# Editing a nanobody against a methyltransferase-domain protein from *Desulfolutivibrio sulfoxidireducens*

## The surface and the starting binder

The surface covered by the binder is a mixed one: the end of a helix, the loop that follows it, and the edge of nearby strands, with greasy, polar and acidic side chains close together. It belongs to a methyltransferase domain-containing protein from *Desulfolutivibrio sulfoxidireducens*, and the sequence used may be one domain of it. The binder is a nanobody, a single antibody domain. All structures and binding effects below were inferred by computation; none was measured.

Target sequence: MHFLTFDEYLGQIAASGRAYWKKSASERWEYLAAAMGMAQVYMPESLLEIGSAGLKCSRDSICIDTNRDFPAEVYHDICEVPWPFKDKEFDMVLALQVFEHLKGHQRESFQEVKRVSKSFILSIPYKWKRDPGNCHNNLSESDLYAWTGMHPNCMAIVGHPRRLRLVARYAFE

Starting nanobody sequence: EVQLVESGGGLVQTGDSLRLSCAASGSGSSIGKMAWFRQAPGKQRELVARVDPDGSTTYADFAKVRFTISRDTAKQTVYLQMSSLRPEDTAVYYCAVVIGNDGYWGQGTQVTVSS

Here is the predicted structure of the unmutated complex.
């Protein structure tokens, strides 16, 4: 499994032509690098990336996305279960900045993560101040527990103090 | 508390051999996967070799011929025998172990191969 370097990541952003990603490149790298560091020590041989929007952590991964404007191997809404994968097909699933958007479906989607994989890494915006009802507002460890019914086996909080991200890993078995 | 102690690095000449060791201590659980990674200056950390609990091994392409990974389960130790060393093998070598649901890195041991 080849995880991207910073230079390879910048190459993806350049190739995308998307100004939004260029403007946020360094901020996004902080949680991508944390997630890749958590993943690498486990030496995964198969990896599913959810909602990467063409910004992969690994060139060897399978990507799933709903938006056909982004390159992916599979197009499927992860709120619609079952997912088109076999039980334990992947050593690891990554969902970085995804689960906060699944309003009402987080538990159901997490059960599919558990079905298709041996381990999971997610990231969320951490304790951001937004309007009530905004999916980014005031997310914390209690939201992770409400979604998963589990405690992660490791966590990291990364990024600028006003734009913190929580990255967490879960192992199943 | 889990601790990994790496040893066996040093300065050697092209064509020399080295044996790296990494001893794991402080675990109450059986050790799962054990591996060696390396990181050259300015480069990404990369897998060198892995040994699974069943004794099966996996090697990076550059390591398949010249390096041998092994483990001693009784000592909870993983070894990397490196032969025919080249200047491009110069790196910090890290052991990695998985114990239960947790992954651990060693502090690293420097290997320097001069011309």
């Amino acid at each position: 499994m080849h995880f991207l370097t910073f230079d390879e990541y910048l190459g993806q952003i350049a190739a995308s032509g998307r100004a939004y990603w260029k403007k946020s490149a360094s901020e996004r790298w902080e949680y991508l690098a944390a997630a890749m560091g958590m993943a690498q020590v486990y030496m995964p041989e198969s990896l599913l990336e959810i909602g990467s929007a063409g910004l992969k952590c690994s060139r060897d991964s399978i990507c799933i996305d709903t938006n056909r404007d982004f390159p992916a191997e599979v197009y499927h809404d992860i709120c619609e279960v079952p997912w088109p994968f076999k039980d334990k097909e992947f050593d690891m699933v990554l969902a970085l900045q995804v689960f906060e958007h699944l309003k009402g479906h987080q538990r159901e989607s997490f059960q599919e993560v558990k079905r298709v994989s041996k381990s999971f890494i997610l990231s969320i915006p951490y304790k951001w101040k937004r309007d009530p009802g905004n999916c980014h507002n005031n997310l914390s460890e209690s939201d992770l527990y409400a979604w998963t019914g589990m405690h992660p086996n490791c966590m990291a909080i990364v990024g600028h103090p006003r734009r913190l991200r929580l990255v967490a890993r879960y192992a199943f078995e | 508390e889990v601790q990994l102690v790496e040893s066996g690095g040093g300065l050697v000449q092209t064509g020399d051999s080295l044996r790296l060791s990494c001893a794991a201590s402080g675990s109450g659980s059986s050790i799962g996967k054990m591996a060696w990674f390396r990181q050259a200056p300015g480069k990404q950390r990369e897998l060198v070799a892995r040994v699974d609990p069943d004794g099966s091994t996996t090697y990076a392409d550059f390591a398949k011929v010249r390096f041998t990974i092994s483990r001693d389960t009784a000592k909870q130790t993983v070894y990397l025998q490196m032969s025919s060393l080249r200047p491009e093998d110069t790196a910090v070598y890290y052991c990695a172990v998985v114990i239960g649901n947790d992954g651990y890195w060693g502090q690293g041991t420097q290997v320097t191969v001069s011309s």

Numbering is sequential along each chain and follows no antibody scheme. On the target, Q40, V41 and Y42 lie in a helix, M43 and E45 in the loop after it, and N153, R169 and A171 in strands. In the starting model, the binder's first loop (CDR1) placed K33 and A35 over target M43. R50, in the second loop (CDR2), paired its positive charge with target E45. The third loop (CDR3) reached Y42 through V98 and G103, and the strands through N101. Framework residues F37, Q44, R45 and W105 held the helix side and the target's N-terminal stretch. Each variant below was compared with the incumbent, the best design so far.

## K33->L

K33 sits in CDR1, where its side chain hydrogen-bonded to the backbone of target Y42 and lay against M43. The edit replaced it with an uncharged, greasy leucine. The way I see it, K33->L was a large predicted loss for binding, and the incumbent stayed. The model no longer settled on a reliable placement, so no new contacts can be read. A likely reason is that leucine cannot replace lysine's polar hydrogen bond.

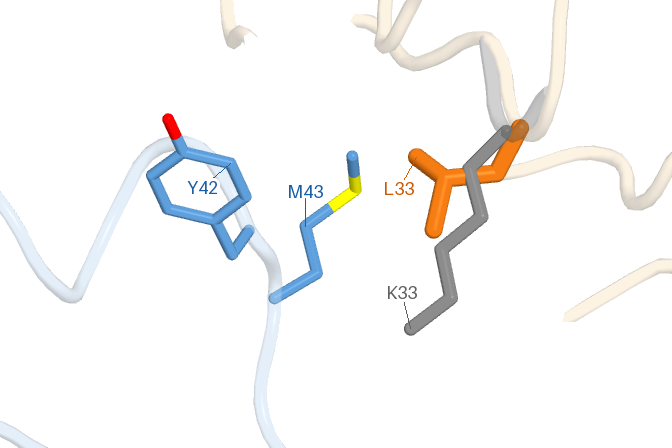
Close-up of K33->L laid onto the earlier design's pose, with the old side chain gray, the new one orange and target residues Y42 and M43 blue. The close-ups each come from a single predicted structure, whose polar contacts are dashed; the text counts only contacts that most of the models share.

## K33->D+Y104->F

Here K33 became an acid, while Y104 in CDR3, which only grazed target V41, lost its hydroxyl. Following K33->D+Y104->F, the target was predicted to be bound far worse than by the incumbent, which was retained. The binding pose was again uncertain. Reversing the charge at position 33, on a patch that contains the acidic E45, probably contributed, but the pair does not show how much each edit cost.

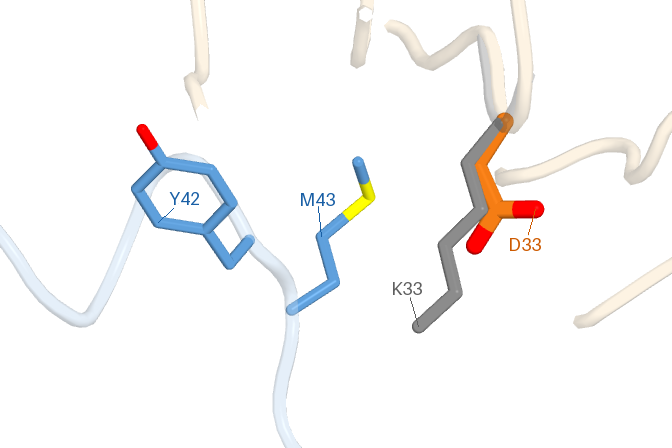
Close-up of K33->D laid onto the earlier design's pose, near target residues Y42 and M43.

## K33->M

Methionine is long and flexible like lysine but carries no charge. It took the place of the same K33, with its hydrogen bond to the Y42 backbone and its packing against M43. K33->M was expected to weaken the complex with the target severely, and it was not carried forward. No trustworthy pose emerged. Together with K33->L, this suggests that greasy contact with M43 does not make up for the lost polar end.

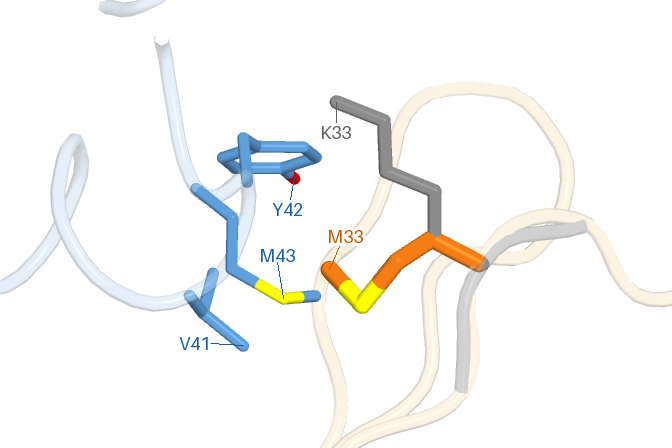
Close-up of K33->M laid onto the earlier design's pose, near target residues V41, Y42 and M43.

## V98->I+G103->A

Both edits fell in CDR3, and both added a little bulk. V98 packed against target Y42, and the backbone of G103 hydrogen-bonded to the same residue. Against the incumbent, the V98->I+G103->A variant lost heavily on predicted affinity, and the incumbent remained. Its placement on the target could not be trusted. The extra bulk beside Y42 may have been poorly tolerated, though the pair cannot say at which position.

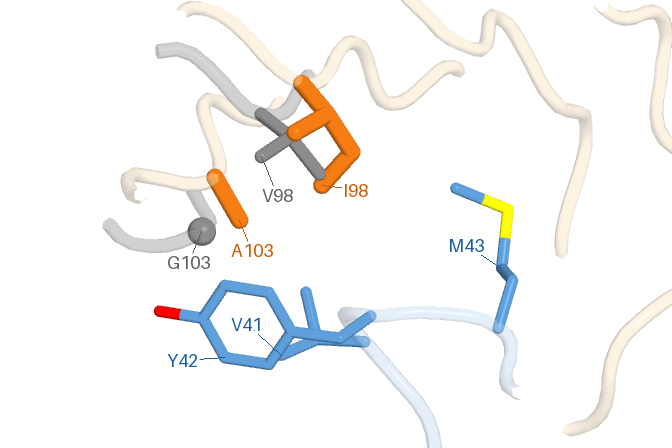
Close-up of V98->I and G103->A near target residues V41, Y42 and M43.

## N101->L

N101, also in CDR3, made backbone hydrogen bonds to target Y42, N153 and R169, and its side chain packed on N153 and A171. The edit exchanged a polar side chain for a greasy one. The binder with N101->L was predicted to bind the target more avidly than the incumbent, and it became the new incumbent. L101 kept the backbone hydrogen bond to R169 and the packing on A171, and added packing on E173, while the backbone bonds to Y42 and N153 were lost. The gain may come from a nonpolar side chain suiting the small, nonpolar A171.

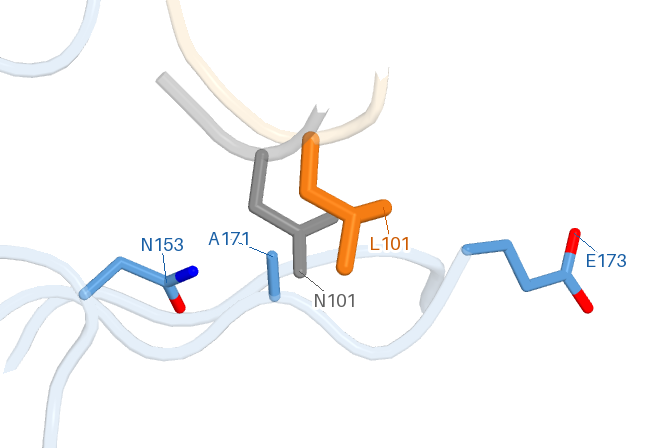
Close-up of N101->L near target residues N153, A171 and E173.

## V98->M+D102->Y

V98 still packed on target Y42, while its CDR3 neighbor D102 made only slight contact with Y42 and N153. This variant made the first side chain longer and the second aromatic. The way I see it, V98->M+D102->Y was a large predicted loss for binding, so neither edit was kept. The model gave no dependable pose. Methionine's greater length may have disturbed the fit against Y42, but the loss cannot be assigned to either edit from this variant.

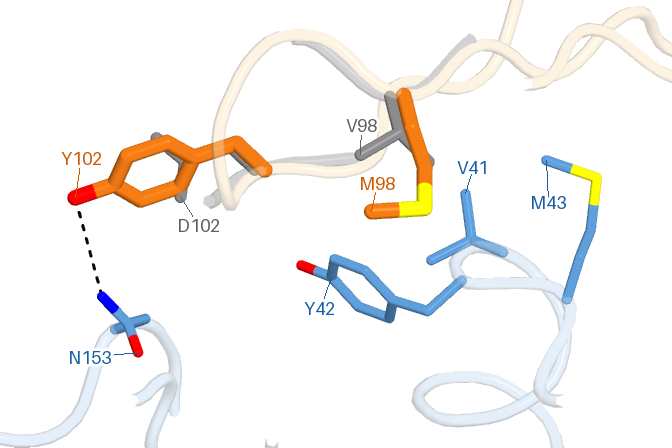
Close-up of V98->M and D102->Y near target residues V41, Y42, M43 and N153.

## G103->L+Y104->F

G103 has no side chain, and its backbone hydrogen-bonded to target Y42; Y104 beside it just touched V41. The variant put a bulky leucine at the first position and phenylalanine at the second. Following G103->L+Y104->F, the target was predicted to be bound far worse than by the incumbent, which stood. The complex had no clear arrangement. Bulk at position 103 was a plausible cause, but not one this pair could isolate.

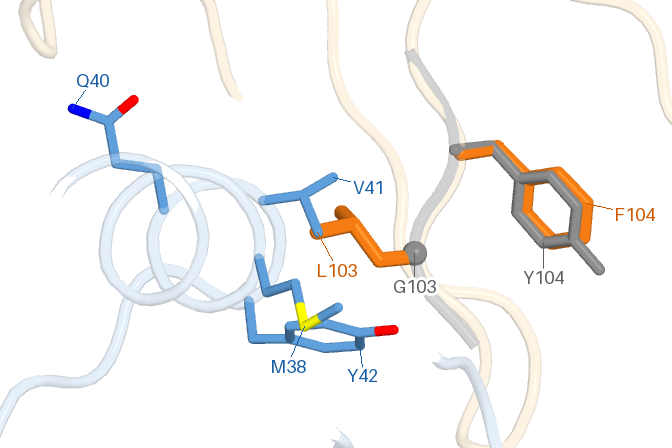
Close-up of G103->L and Y104->F laid onto the earlier design's pose, near target residues M38, Q40, V41 and Y42.

## P53->D+L101->R

P53, in CDR2, had no lasting contact with the target. L101 held its backbone bond to R169 and packed on A171 and E173. The edits introduced a negative charge at the first position and a positive one at the second. P53->D+L101->R was expected to weaken the complex with the target, and the incumbent was kept. D53 also found no steady contact; R101 kept the R169 bond and the A171 packing but lost E173. A charged side chain may suit A171 less well than leucine, though P53->D could have contributed.

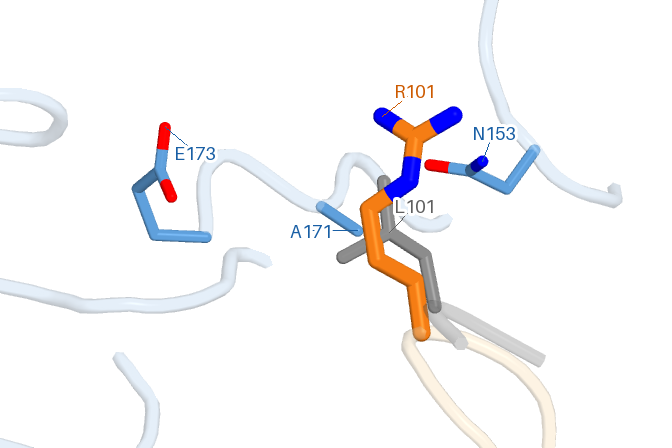
Close-up of L101->R near target residues N153, A171 and E173.

## G103->L

This variant made the glycine-to-leucine edit alone, at the position whose backbone bonded to target Y42. Against the incumbent, the G103->L variant lost heavily on predicted affinity and was set aside. The pose was once more unreliable. The single edit was therefore enough to cause a large predicted loss, probably because a leucine side chain is too bulky for this position.

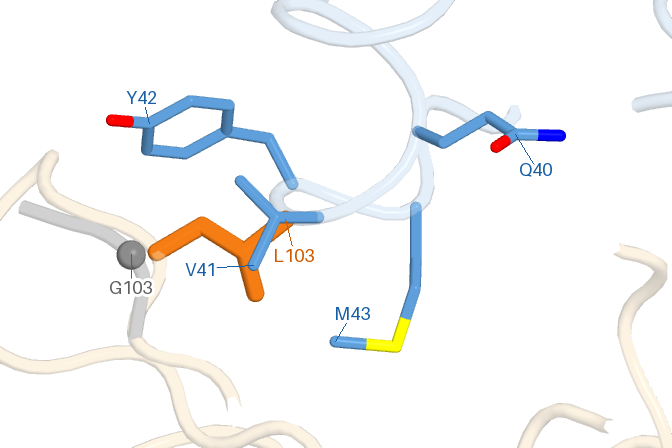
Close-up of G103->L laid onto the earlier design's pose, near target residues Q40, V41, Y42 and M43.

## A35->G

A35, in CDR1, packed its small methyl group on target M43. Glycine removed it. The binder with A35->G was predicted to bind the target more avidly than the incumbent, and the edit was carried forward. G35 itself scarcely met M43, but framework residue L47 now packed there, and K33 formed a salt bridge with target D91 while giving up its bond to the Y42 backbone. The smaller residue may have left room for these neighbors to resettle.

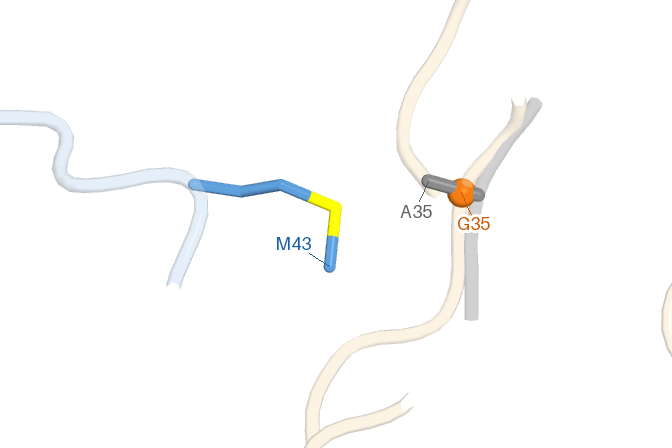
Close-up of A35->G near target residue M43.

## D52->S+D102->Y

Two acids were replaced together. D52, in CDR2, lay near target E45, which carries the same negative charge; D102, in CDR3, only brushed Y42 and N153. The way I see it, D52->S+D102->Y was a predicted gain for binding, and the variant became the incumbent. S52 touched E45 lightly, Y102 packed on N153, and K33 gained a salt bridge with E45, although L47 lost its packing on M43. Relief of the repulsion near E45 is a reasonable explanation, but the two edits were not separated.

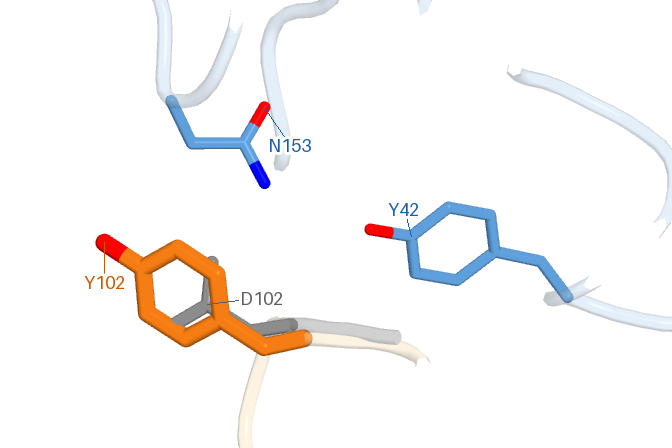
Close-up of D102->Y near target residues Y42 and N153.

## T58->S+I99->R

T58, in CDR2, had only a faint contact with target E45, and I99, in CDR3, had no steady one. The edits trimmed the first and gave the second a positive charge. Following T58->S+I99->R, the target was predicted to be bound about as well as by the incumbent, which was retained. Neither new residue made a lasting contact, which fits positions that contribute little to the interface.

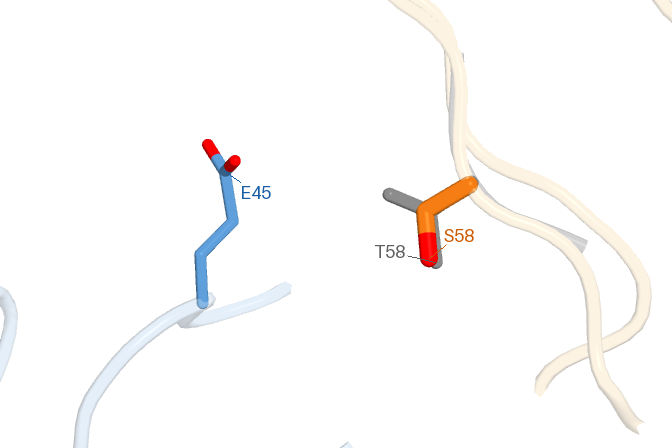
Close-up of T58->S near target residue E45.

## G35->A

This edit restored the original alanine at position 35, now in a binder that also carried S52 and Y102. The glycine it replaced hardly touched target M43. G35->A was expected to weaken the complex with the target severely, and glycine stayed. A35 did pack on M43, but A96 in CDR3 lost its own packing there. Even one added methyl group may crowd this spot, though the contacts alone do not account for so large a drop.

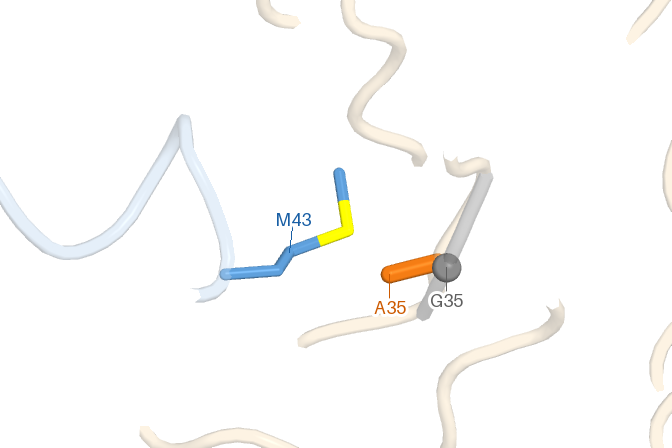
Close-up of G35->A near target residue M43.

## G35->L

Leucine put a much larger side chain at the same CDR1 position, where glycine had little contact with M43. Against the incumbent, the G35->L variant lost heavily on predicted affinity, and the incumbent held. No pose could be relied on. As with alanine, added bulk is the likely problem.

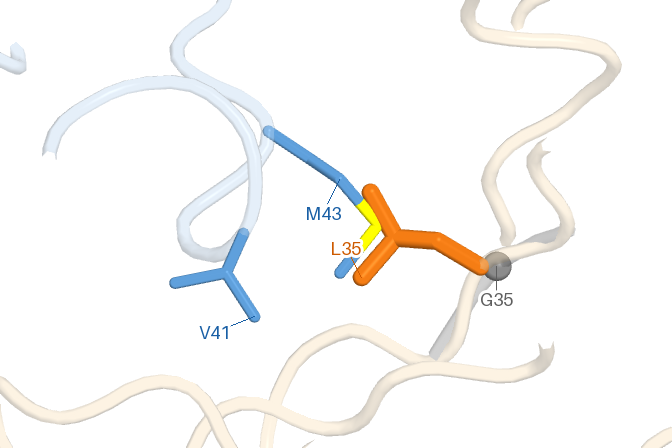
Close-up of G35->L laid onto the earlier design's pose, near target residues V41 and M43.

## Y102->L

Y102 packed on target N153 from CDR3. The edit replaced its aromatic ring with a smaller, greasy side chain. The binder with Y102->L was predicted to bind the target about as avidly as the incumbent, so tyrosine was kept. L102 also packed on N153; K33 gained packing on E45, while L101 lost its packing on E173. An aromatic ring therefore does not seem essential here.

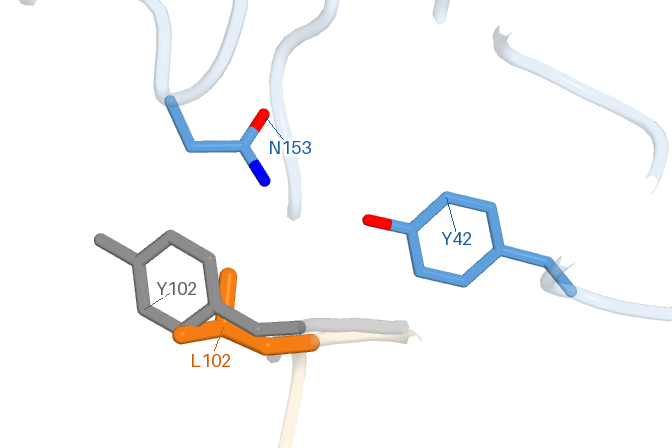
Close-up of Y102->L near target residues Y42 and N153.

## K33->N

By this stage K33 formed salt bridges with target E45 and D91, hydrogen-bonded to the M43 backbone and packed on M43. Asparagine is polar but shorter and uncharged. The way I see it, K33->N was a predicted loss for binding, and lysine remained. N33 hydrogen-bonded to the backbones of Y42 and M43, and L47 regained M43, but both salt bridges disappeared, as did the packing of L101 on E173 and of Y102 on N153. The missing positive charge is the likeliest reason.

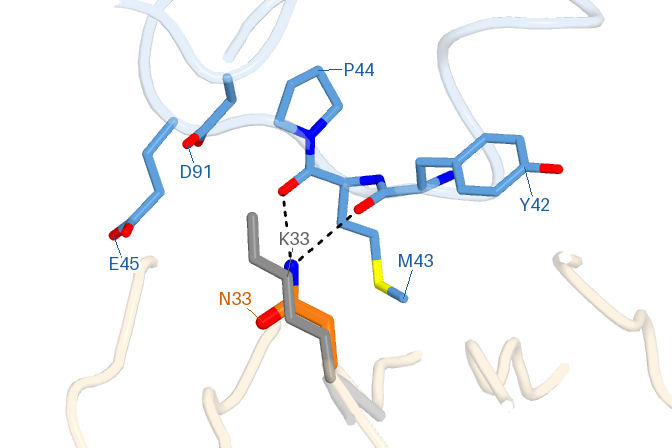
Close-up of K33->N near target residues Y42, M43, P44, E45 and D91.

## K33->Q+G103->L

Glutamine is polar and longer than asparagine, but also neutral. It replaced K33 and its salt bridges, while leucine replaced G103, whose backbone bonded to Y42. Following K33->Q+G103->L, the target was predicted to be bound far worse than by the incumbent, which was unchanged. The model offered no dependable pose. G103->L alone had already brought a large predicted loss, so this result says little about glutamine.

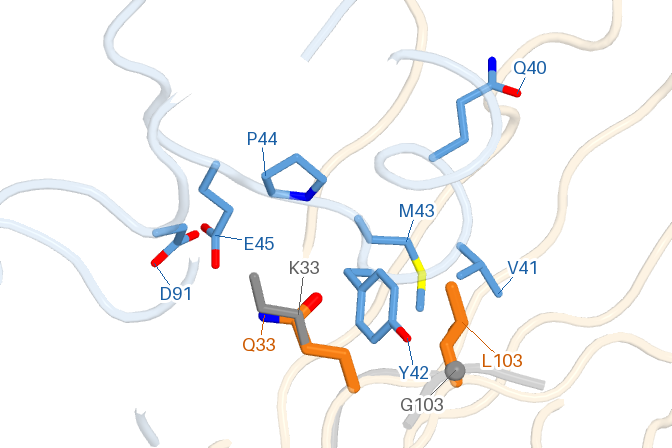
Close-up of K33->Q and G103->L laid onto the earlier design's pose, near target residues Q40, V41, Y42, M43, P44, E45 and D91.

## L101->I

L101 now made backbone hydrogen bonds to target N153 and R169 and packed on A171 and E173. Isoleucine is equally greasy but differently branched. L101->I was expected to leave the complex with the target about unchanged, and leucine was retained. I101 kept R169 and A171, exchanged the backbone bond to N153 for one to Y42, and lost E173. A nonpolar side chain of this size seems to matter more than its exact shape.

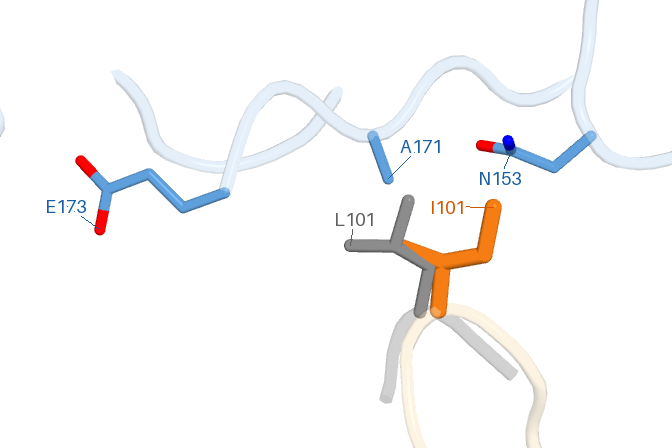
Close-up of L101->I near target residues N153, A171 and E173.

## The final design

The best design overall combined A35->G, D52->S, N101->L and D102->Y, and was predicted to bind far better than the starting nanobody. Its modelled interface was confident.

Final nanobody sequence: EVQLVESGGGLVQTGDSLRLSCAASGSGSSIGKMGWFRQAPGKQRELVARVSPDGSTTYADFAKVRFTISRDTAKQTVYLQMSSLRPEDTAVYYCAVVIGLYGYWGQGTQVTVSS

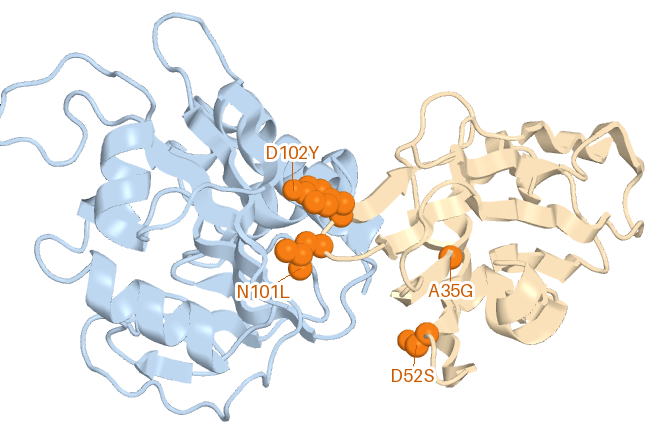
The whole final complex, with the target pale blue, the binder pale orange and the side chains that differ from the start shown as orange spheres.

## What this target wants from a binder

The predictions favored a long, positively charged side chain at binder position 33, facing target E45 and D91. Leucine, methionine and asparagine each did worse there alone; aspartate and glutamine were tried only alongside other edits. R50 made a second salt bridge with E45 but was never varied. Near that acid, the predictions leaned against another negative charge at position 52, although D52->S was tested only together with D102->Y.

Position 35 favored glycine: alanine and leucine both brought large predicted losses, even though alanine made more contact with M43. More contact at one residue did not guarantee a better complex. Position 103 also favored glycine. Leucine alone was very unfavorable, and alanine failed in company with V98->I. Valine at 98, packed on Y42, is best left alone, since both variants that changed it lost heavily, though each carried a second edit.

Against A171 on the strands, position 101 favored a greasy side chain, with leucine and isoleucine about equal, asparagine worse and arginine apparently worse. At position 102, tyrosine and leucine both packed on N153 and ranked alike. The framework contacts from F37, Q44, R45 and W105 persisted from start to finish but were never tested by editing. For a new binder, the predictions favor positive charge toward E45 and D91, greasy packing at A171, and very little bulk at positions 35 and 103.